Nanobody design against a PRD domain-containing protein from Eubacteriales

The site on this PRD domain-containing protein from Eubacteriales poses a problem of mixed chemistry. Its helices and loops set methionines and other nonpolar side chains beside histidines and acidic residues, so a binder has to cover greasy surface without stranding polar groups away from water. Every structure and effect on binding described here is computed, not measured.

Target sequence: MKYLNKILETNEITPDMREKAERLYLEAKSRAENLPLTFGEDAQLMLSNHLMALIKRVLEGKLIDPMEEEMLSEISEKAWEYADIIAGPLFVEAGIEKDRTELFLVGTHAEMAMAAEAAR

Starting nanobody: QVKLEESGGGLVQAGRSLRLSCAASEHTFDDYIIGWFRQAPGKERESVAVIINLIDRISYADSVKGRFTISRDNAKKTLYLQMNSLKPEDTAVYYCAALDYYNIDEFSWGQGTQVTVSS

Structure prediction before any mutation:
Amino acid sequence: MKYLNKILETNEITPDMREKAERLYLEAKSRAENLPLTFGEDAQLMLSNHLMALIKRVLEGKLIDPMEEEMLSEISEKAWEYADIIAGPLFVEAGIEKDRTELFLVGTHAEMAMAAEAAR
Amino acid sequence: QVKLEESGGGLVQAGRSLRLSCAASEHTFDDYIIGWFRQAPGKERESVAVIINLIDRISYADSVKGRFTISRDNAKKTLYLQMNSLKPEDTAVYYCAALDYYNIDEFSWGQGTQVTVSS
């Protein structure tokens, strides 16, 4: 949990939301770890920090500014699938519509990991 | 927090070109996402051209494809937008924006530079 404490501090998670943020993070991380996709150590840290930031935005109701739909085509269908597996449940539990820009951003981590595997 | 400063805007005739610059005061454009957004009067701000560093991709809005080119000079800590074949509908305030890898809360925005394209 030394790793978890660092990302909680980096994302300025307040004590009042900490228990919920930790649960949502661990669930999202478990979904990512169950993918048939390997994340390197640095990639894992970047994804983990992003997931905590996303959880904070969902809990606060302040999603990131939208990008144009044509830019959201820059990741593959597989990356979209992985993003939905990893982060889609966060939106469902919050009772809000899945945000395409937020899922795209998560999906760029999956796209990077797939490209790294292909380069081996 | 990144401080971003845009320059290069102005009044130009349709069909002409402009080049916008964005200077970063304290670090390079190695952020997660960097790019240009614009906001026309009475419209929502829209993305125009972005560099998605994590996957090494450059993406453009359909309305500017083939006319606009985003580029950067990391040594000069400067992001550029080359705008060719300008149209009146390109009239807007243009903003430089960055999304940091370690502060993925929201985009950091410059103050904006006005581009006005006369017919």
């Amino acid at each position: 949990m030394k790793y978890l404490n660092k990302i909680l501090e980096t994302n300025e998670i307040t004590p009042d939301m900490r228990e919920k943020a930790e649960r949502l993070y661990l669930e999202a991380k478990s979904r990512a770890e169950n993918l048939p996709l390997t994340f390197g150590e640095d990639a894992q840290l970047m994804l983990s920090n992003h997931l905590m930031a996303l959880i904070k935005r969902v809990l606060e109701g302040k999603l990131i500014d939208p990008m144009e739909e044509e830019m959201l085509s820059e990741i593959s269908e597989k990356a979209w699938e992985y993003a939905d597996i990893i982060a889609g449940p966060l939106f469902v539990e919050a009772g809000i519509e899945k945000d395409r820009t937020e899922l795209f951003l998560v999906g760029t981590h999956a796209e990077m990991a797939m490209a790294a595997e292909a380069a081996r | 927090q990144v401080k971003l400063e845009e320059s290069g805007g102005g009044l130009v005739q349709a069909g002409r070109s402009l080049r916008l610059s964005c200077a970063a005061s304290e670090h390079t454009f190695d952020d997660y996402i960097i790019g240009w957004f614009r906001q026309a009067p009475g419209k929502e701000r829209e993305s125009v051209a972005v560099i998605i560093n994590l996957i090494d991709r450059i993406s453009y809005a359909d309305s500017v494809k083939g006319r606009f080119t985003i580029s950067r000079d990391n040594a000069k800590k400067t992001l550029y937008l080359q705008m060719n074949s300008l149209k009146p509908e390109d009239t807007a305030v243009y903003y430089c924006a960055a999304l940091d890898y370690y502060n993925i809360d929201e985009f950091s925005w410059g103050q904006g530079t006005q581009v006005t394209v006369s017919s």

Numbering runs sequentially along each chain, not by an antibody scheme. Each step edits the current lead, which at first is the starting nanobody.

Step 1, L54S+L99M+Y102N, gives a variant that is modelled as a weaker binder. In CDR2, L54 lies against target M46, T108, H109 and M112, whereas serine reaches only M112. In CDR3, M99 adds contact with target L105, and N102 makes a backbone hydrogen bond to target N49. The lost leucine packing may outweigh these gains.

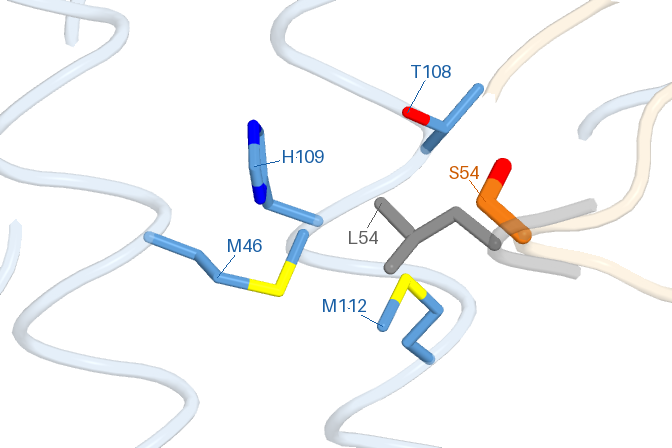
L54S beside target M46, T108, H109 and M112, with the old side chain gray, the new one orange and target residues blue. Here and below, any dashes link polar atoms that lie close in one sampled model; the text counts only contacts that most of the models share.

After Y32N+L54V+S59V in step 2, the nanobody is predicted to bind more loosely. In CDR1, Y32 rests on target H50 and L105 and hydrogen-bonds to T108 and the L105 backbone; asparagine makes no lasting contact. V54 falls short of target M46 and H109, and V59 gives up the serine's hydrogen bond to target E74. Any of these losses could contribute.

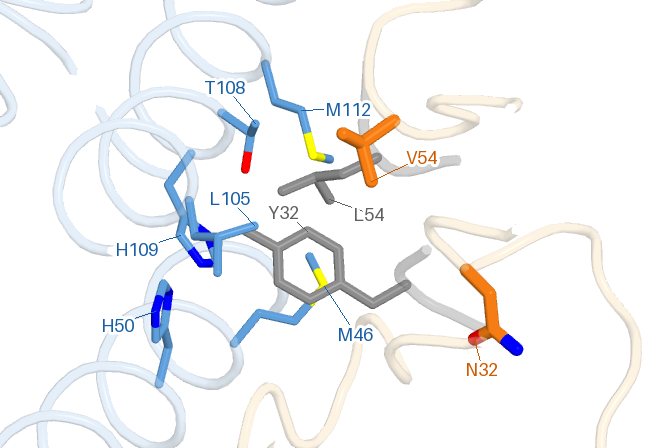
L54V and Y32N among target M46, H50, L105, T108, H109 and M112.

In step 3, the computed effect of L54G+I55T+F107L is strongly detrimental. In the current lead, I55 joins L54 on the target helix, touching T108, E111 and M112, while F107 covers target I64. The variant cannot be placed reliably, plausibly because so much nonpolar surface goes at once.

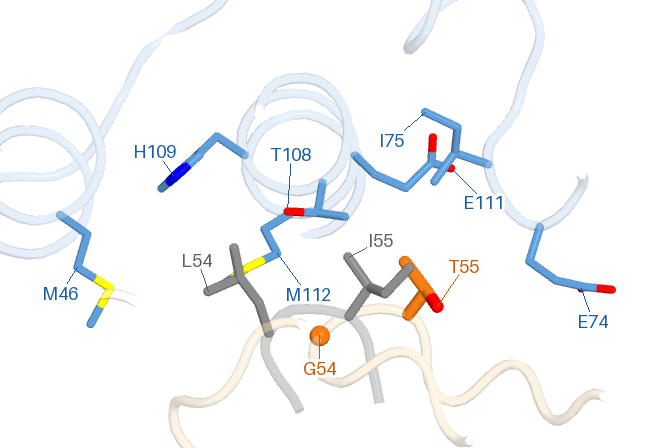
I55T and L54G near target M46, T108, H109, E111 and M112.

Step 4 is L54D+I55V+E106I, whose predicted binding is far worse than that of the current lead. Again no dependable complex emerges. Binder E106 only grazes target I64, so the likelier cause lies in CDR2, where a charge replaces a well-packed leucine and its neighbor shrinks.

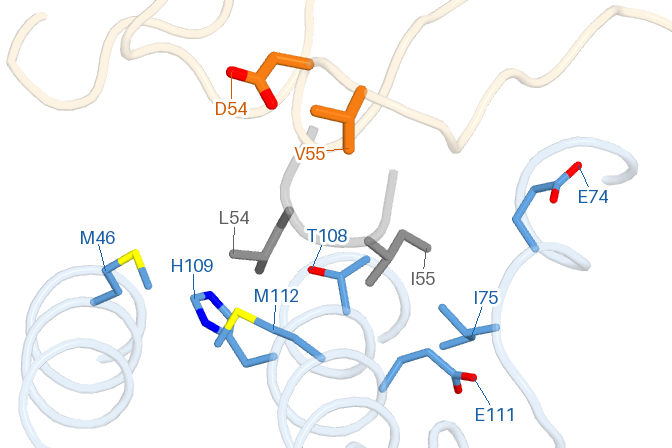
L54D and I55V, laid onto the earlier design's pose, near target M46, T108, H109, E111 and M112.

Step 5 brings L99V+Y101F+F107L, which is expected to worsen binding greatly. Binder L99 and F107 both lean on target I64, and neither smaller replacement holds a contact. The ring at 101 moves from target M46 to H109, and hydrogen bonds to target E68 and E70 disappear. Uncovering I64 may loosen the hold on that whole loop.

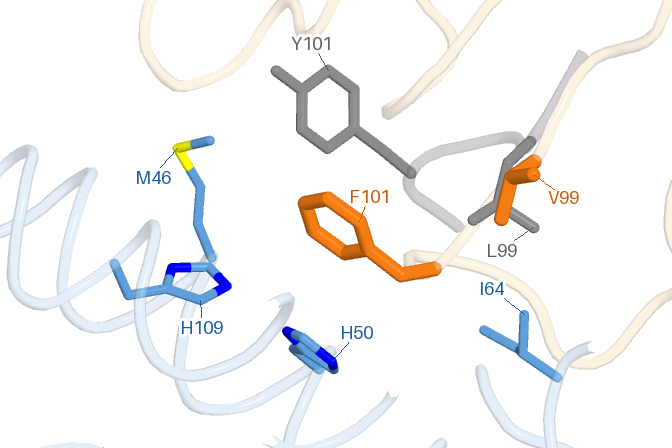
Y101F and L99V, with the old binder laid onto the new pose, beside target M46, H50, I64 and H109.

The S59V variant of step 6 is modelled as a weaker binder. Valine still touches target E74 but cannot hydrogen-bond to it through its side chain, and it loses target M71. The backbone hydrogen bond from binder D62 to target E70 also goes. A small hydroxyl seems to suit this acidic edge.

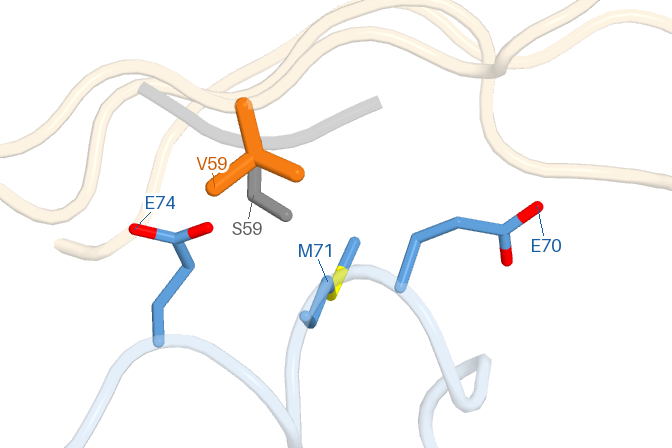
S59V beside target E70, M71 and E74.

After L54I+E106L+F107L in step 7, binding is predicted to be looser. I54 reaches the same target residues as leucine, but L106 and L107 have no stable partner. Losing the F107 ring from target I64 is a plausible cause, although the altered branching at 54 cannot be excluded.

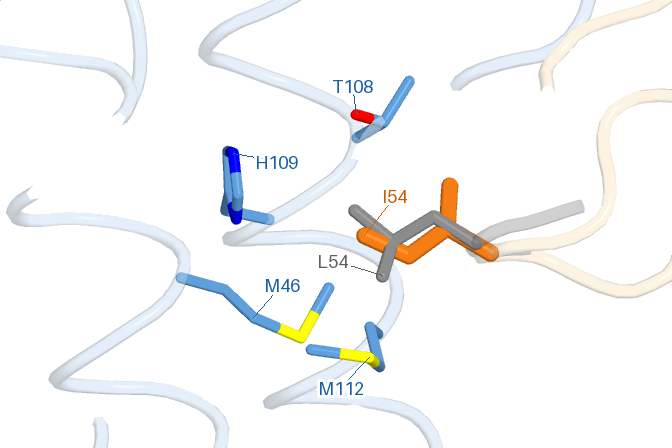
L54I against target M46, T108, H109 and M112.

In step 8, the computed effect of L54G alone is detrimental. Glycine abandons target M46, T108 and H109 and merely brushes M112. New contacts elsewhere, including binder Y32 against target T108, do not compensate, which suggests that filling this patch is useful in itself.

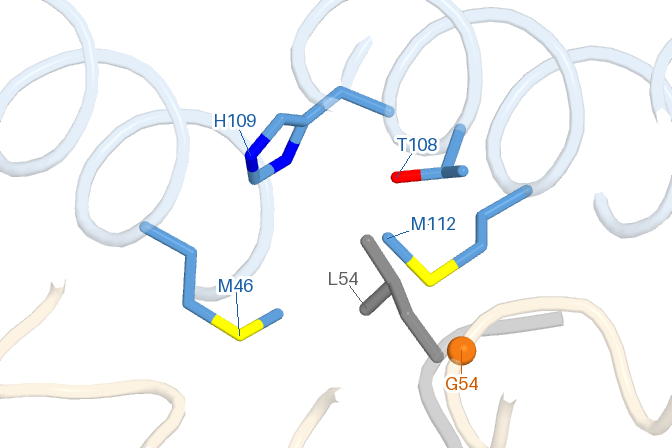
L54G beside target M46, T108, H109 and M112.

For L54Q+I55S+I104E in step 9, predicted binding falls far below that of the current lead. The CDR2 pair turns polar, and a charge replaces the isoleucine that rests on target H50. With no trustworthy placement for the variant, lost hydrophobic burial is only a reasonable guess.

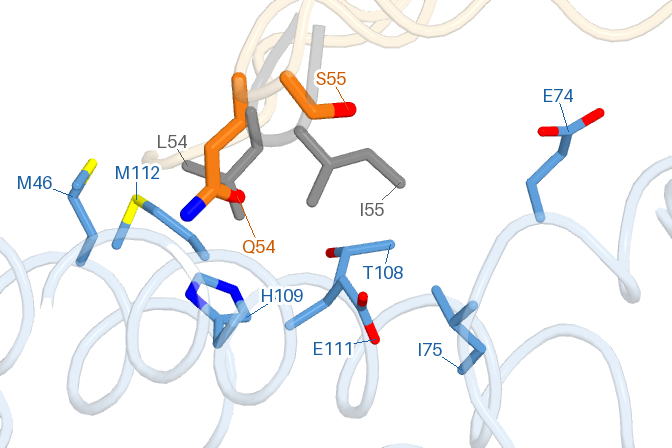
L54Q and I55S, laid onto the earlier design's pose, near target M46, T108, H109, E111 and M112.

Step 10 tries Y32Q, which is expected to leave binding about the same. Glutamine keeps neither the tyrosine's packing on target H50 and L105 nor its hydrogen bonds, so the contacts do not explain the result. Y32 stays in the current lead, but it may contribute less than its appearance suggests.

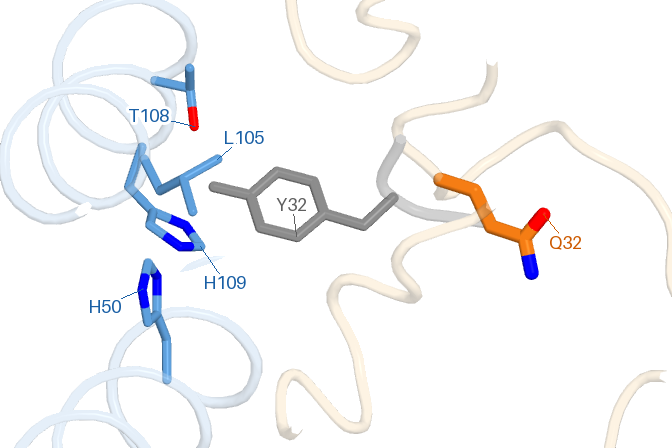
Y32Q beside target H50, L105, T108 and H109.

Step 11, I55V, yields a much weaker binder in the model. Valine retains target E111 and M112 but loses T108, and neighboring binder L54 slips off target H109. A new salt bridge from binder R57 to target E111 does not rescue it. Such a large cost for one carbon suggests that I55 helps seat CDR2 on the helix.

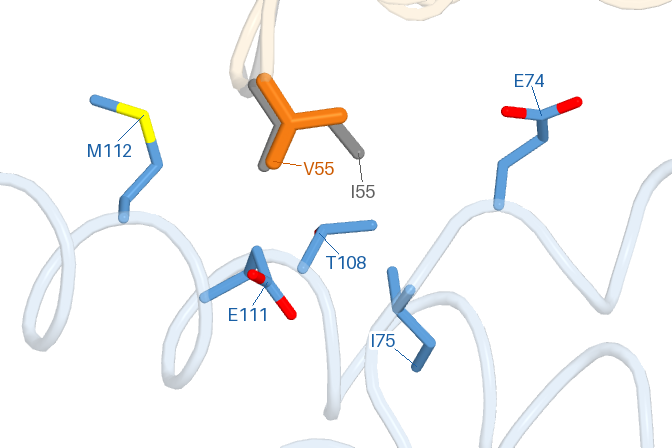
I55V among target E74, I75, T108, E111 and M112.

After I104P in step 12, the nanobody is predicted to bind far more tightly. Proline keeps the contact with target H50 and the backbone hydrogen bond to target R57, and adds packing on N49 and A53. Nearby, binder Y102 and D105 gain backbone hydrogen bonds to target N49 and R57 respectively, and binder N103 meets target T10. Proline restricts backbone rotation and may hold CDR3 in a shape that fits. This variant becomes the current lead.

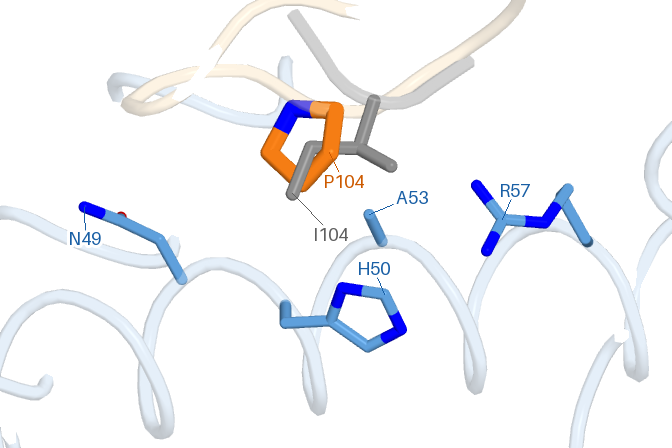
I104P beside target N49, H50, A53 and R57.

In step 13, the computed effect of F107W is strongly detrimental. Tryptophan keeps the phenylalanine's contacts with target I64 and D65, reaches M67 and hydrogen-bonds to the D65 backbone. Meanwhile binder Y32 loses target H50 and its hydrogen bonds. The larger ring may shift the binder, but since Y32Q is tolerated, those losses are an incomplete explanation.

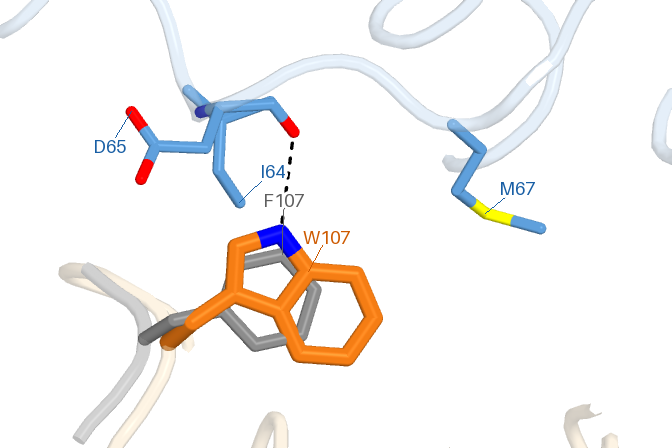
F107W against target I64, D65 and M67.

Step 14 is Y101D+E106G+F107W, whose predicted binding is better than that of the current lead. Where Y101 lies on target M46, aspartate hydrogen-bonds to target H50 and H109, a natural pairing of carboxylate and histidine. G106 hardly meets the target. W107 makes the same contacts as in step 13, now with the Y32 hydrogen bonds intact. Since tryptophan alone does badly, D101, the flexibility of G106, or both presumably make the difference. All three edits join P104 in the current lead.

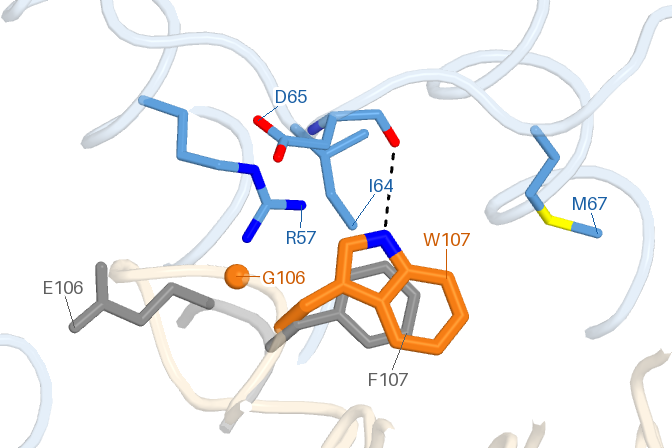
F107W and E106G near target R57, I64, D65 and M67.

Step 15 brings V50R+L54F+R57I, which is expected to weaken binding greatly. In the current lead, V50 sits on target M67 and M71, while binder R57 only skims target E74. The variant has no reliable bound arrangement. A long charged side chain among methionines, or a bulky ring at 54, could be responsible.

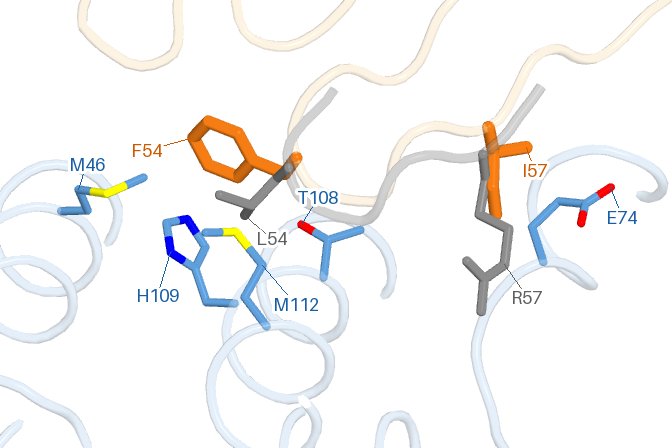
L54F and R57I near target M46, E74, T108, H109 and M112.

The I55T variant of step 16 is modelled as a much weaker binder. Threonine keeps target M112 but loses T108 and E111. The disturbance spreads: binder V50 leaves target M67, and the hydrogen bonds from S59 to target E74 and D101 to target H50 break. As with valine, a shorter side chain seems unable to seat this loop.

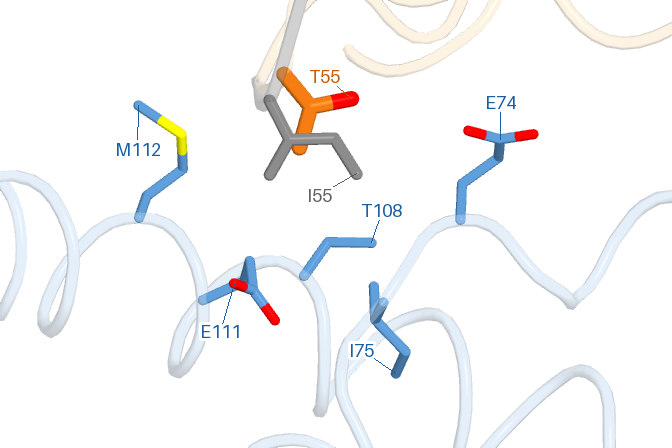
I55T among target E74, I75, T108, E111 and M112.

After P104E+G106F+W107L in step 17, binding is predicted to be far looser. P104, which by now rests on target N11, A53 and K56, gives way to a glutamate that scarcely reaches K56. L107 loses all the tryptophan's contacts, although F106 picks up target I64. Lost packing and a changed CDR3 shape probably both matter.

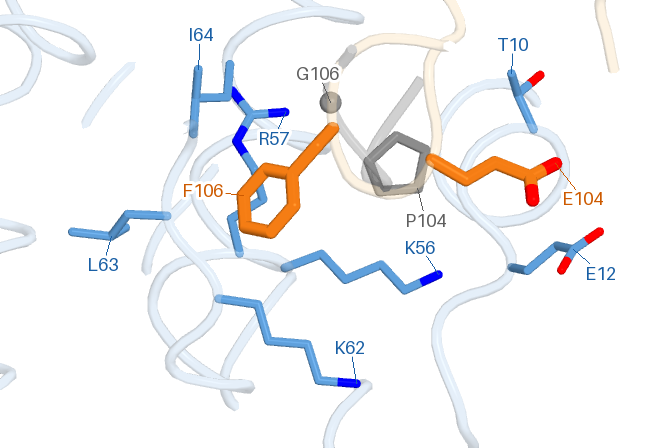
P104E and G106F near target T10, K56, R57 and I64.

In step 18, the computed effect of Y32F+I58P+L99I is strongly detrimental. F32 trades hydrogen bonds for wider packing, and I99 keeps target I64 but loses L105. Position 58 remains marginal to the interface, yet binder I55 comes off target T108 and M112. Proline may distort CDR2, though no variant isolates that edit.

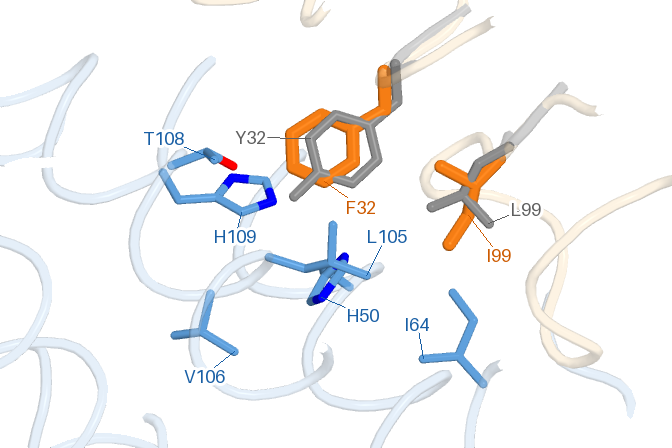
Y32F and L99I among target H50, I64, L105, T108 and H109.

The best design overall comes from step 14 and carries Y101D+I104P+E106G+F107W. It is predicted to bind far better than the start, with a confidently modelled interface.

Final sequence: QVKLEESGGGLVQAGRSLRLSCAASEHTFDDYIIGWFRQAPGKERESVAVIINLIDRISYADSVKGRFTISRDNAKKTLYLQMNSLKPEDTAVYYCAALDDYNPDGWSWGQGTQVTVSS

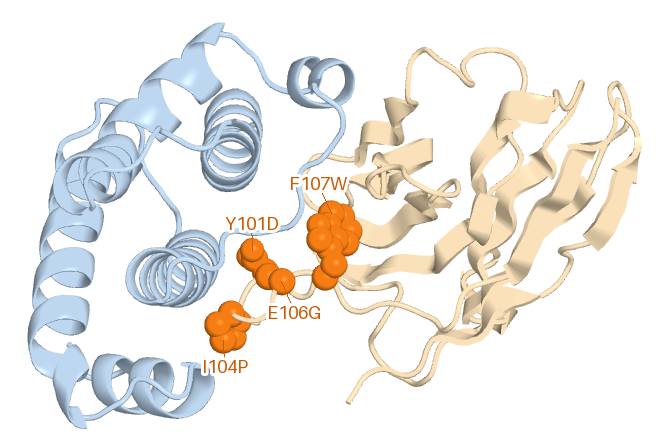
The whole final complex, with the target pale blue, the binder pale orange and side chains that differ from the start as orange spheres.

The predictions favor a binder that keeps L54 and, above all, I55 against the target helix from T108 to M112, with a small hydrogen-bond donor at 59 for target E74 and probably a nonpolar residue at 50 for target M67 and M71. In CDR3 they favor proline at 104, the clearest single gain, and cover for target I64 from L99 and an aromatic ring at 107. Aspartate at 101, facing target H50 and H109, is supported as a package with G106 and W107.

They disfavor shortening the CDR2 pair or making it polar, putting valine at 59, and introducing W107 without its companion edits. Every variant with leucine at 107 is also predicted to bind worse, though always alongside other edits. Binder position 32 appears more forgiving, at least toward glutamine in the starting design.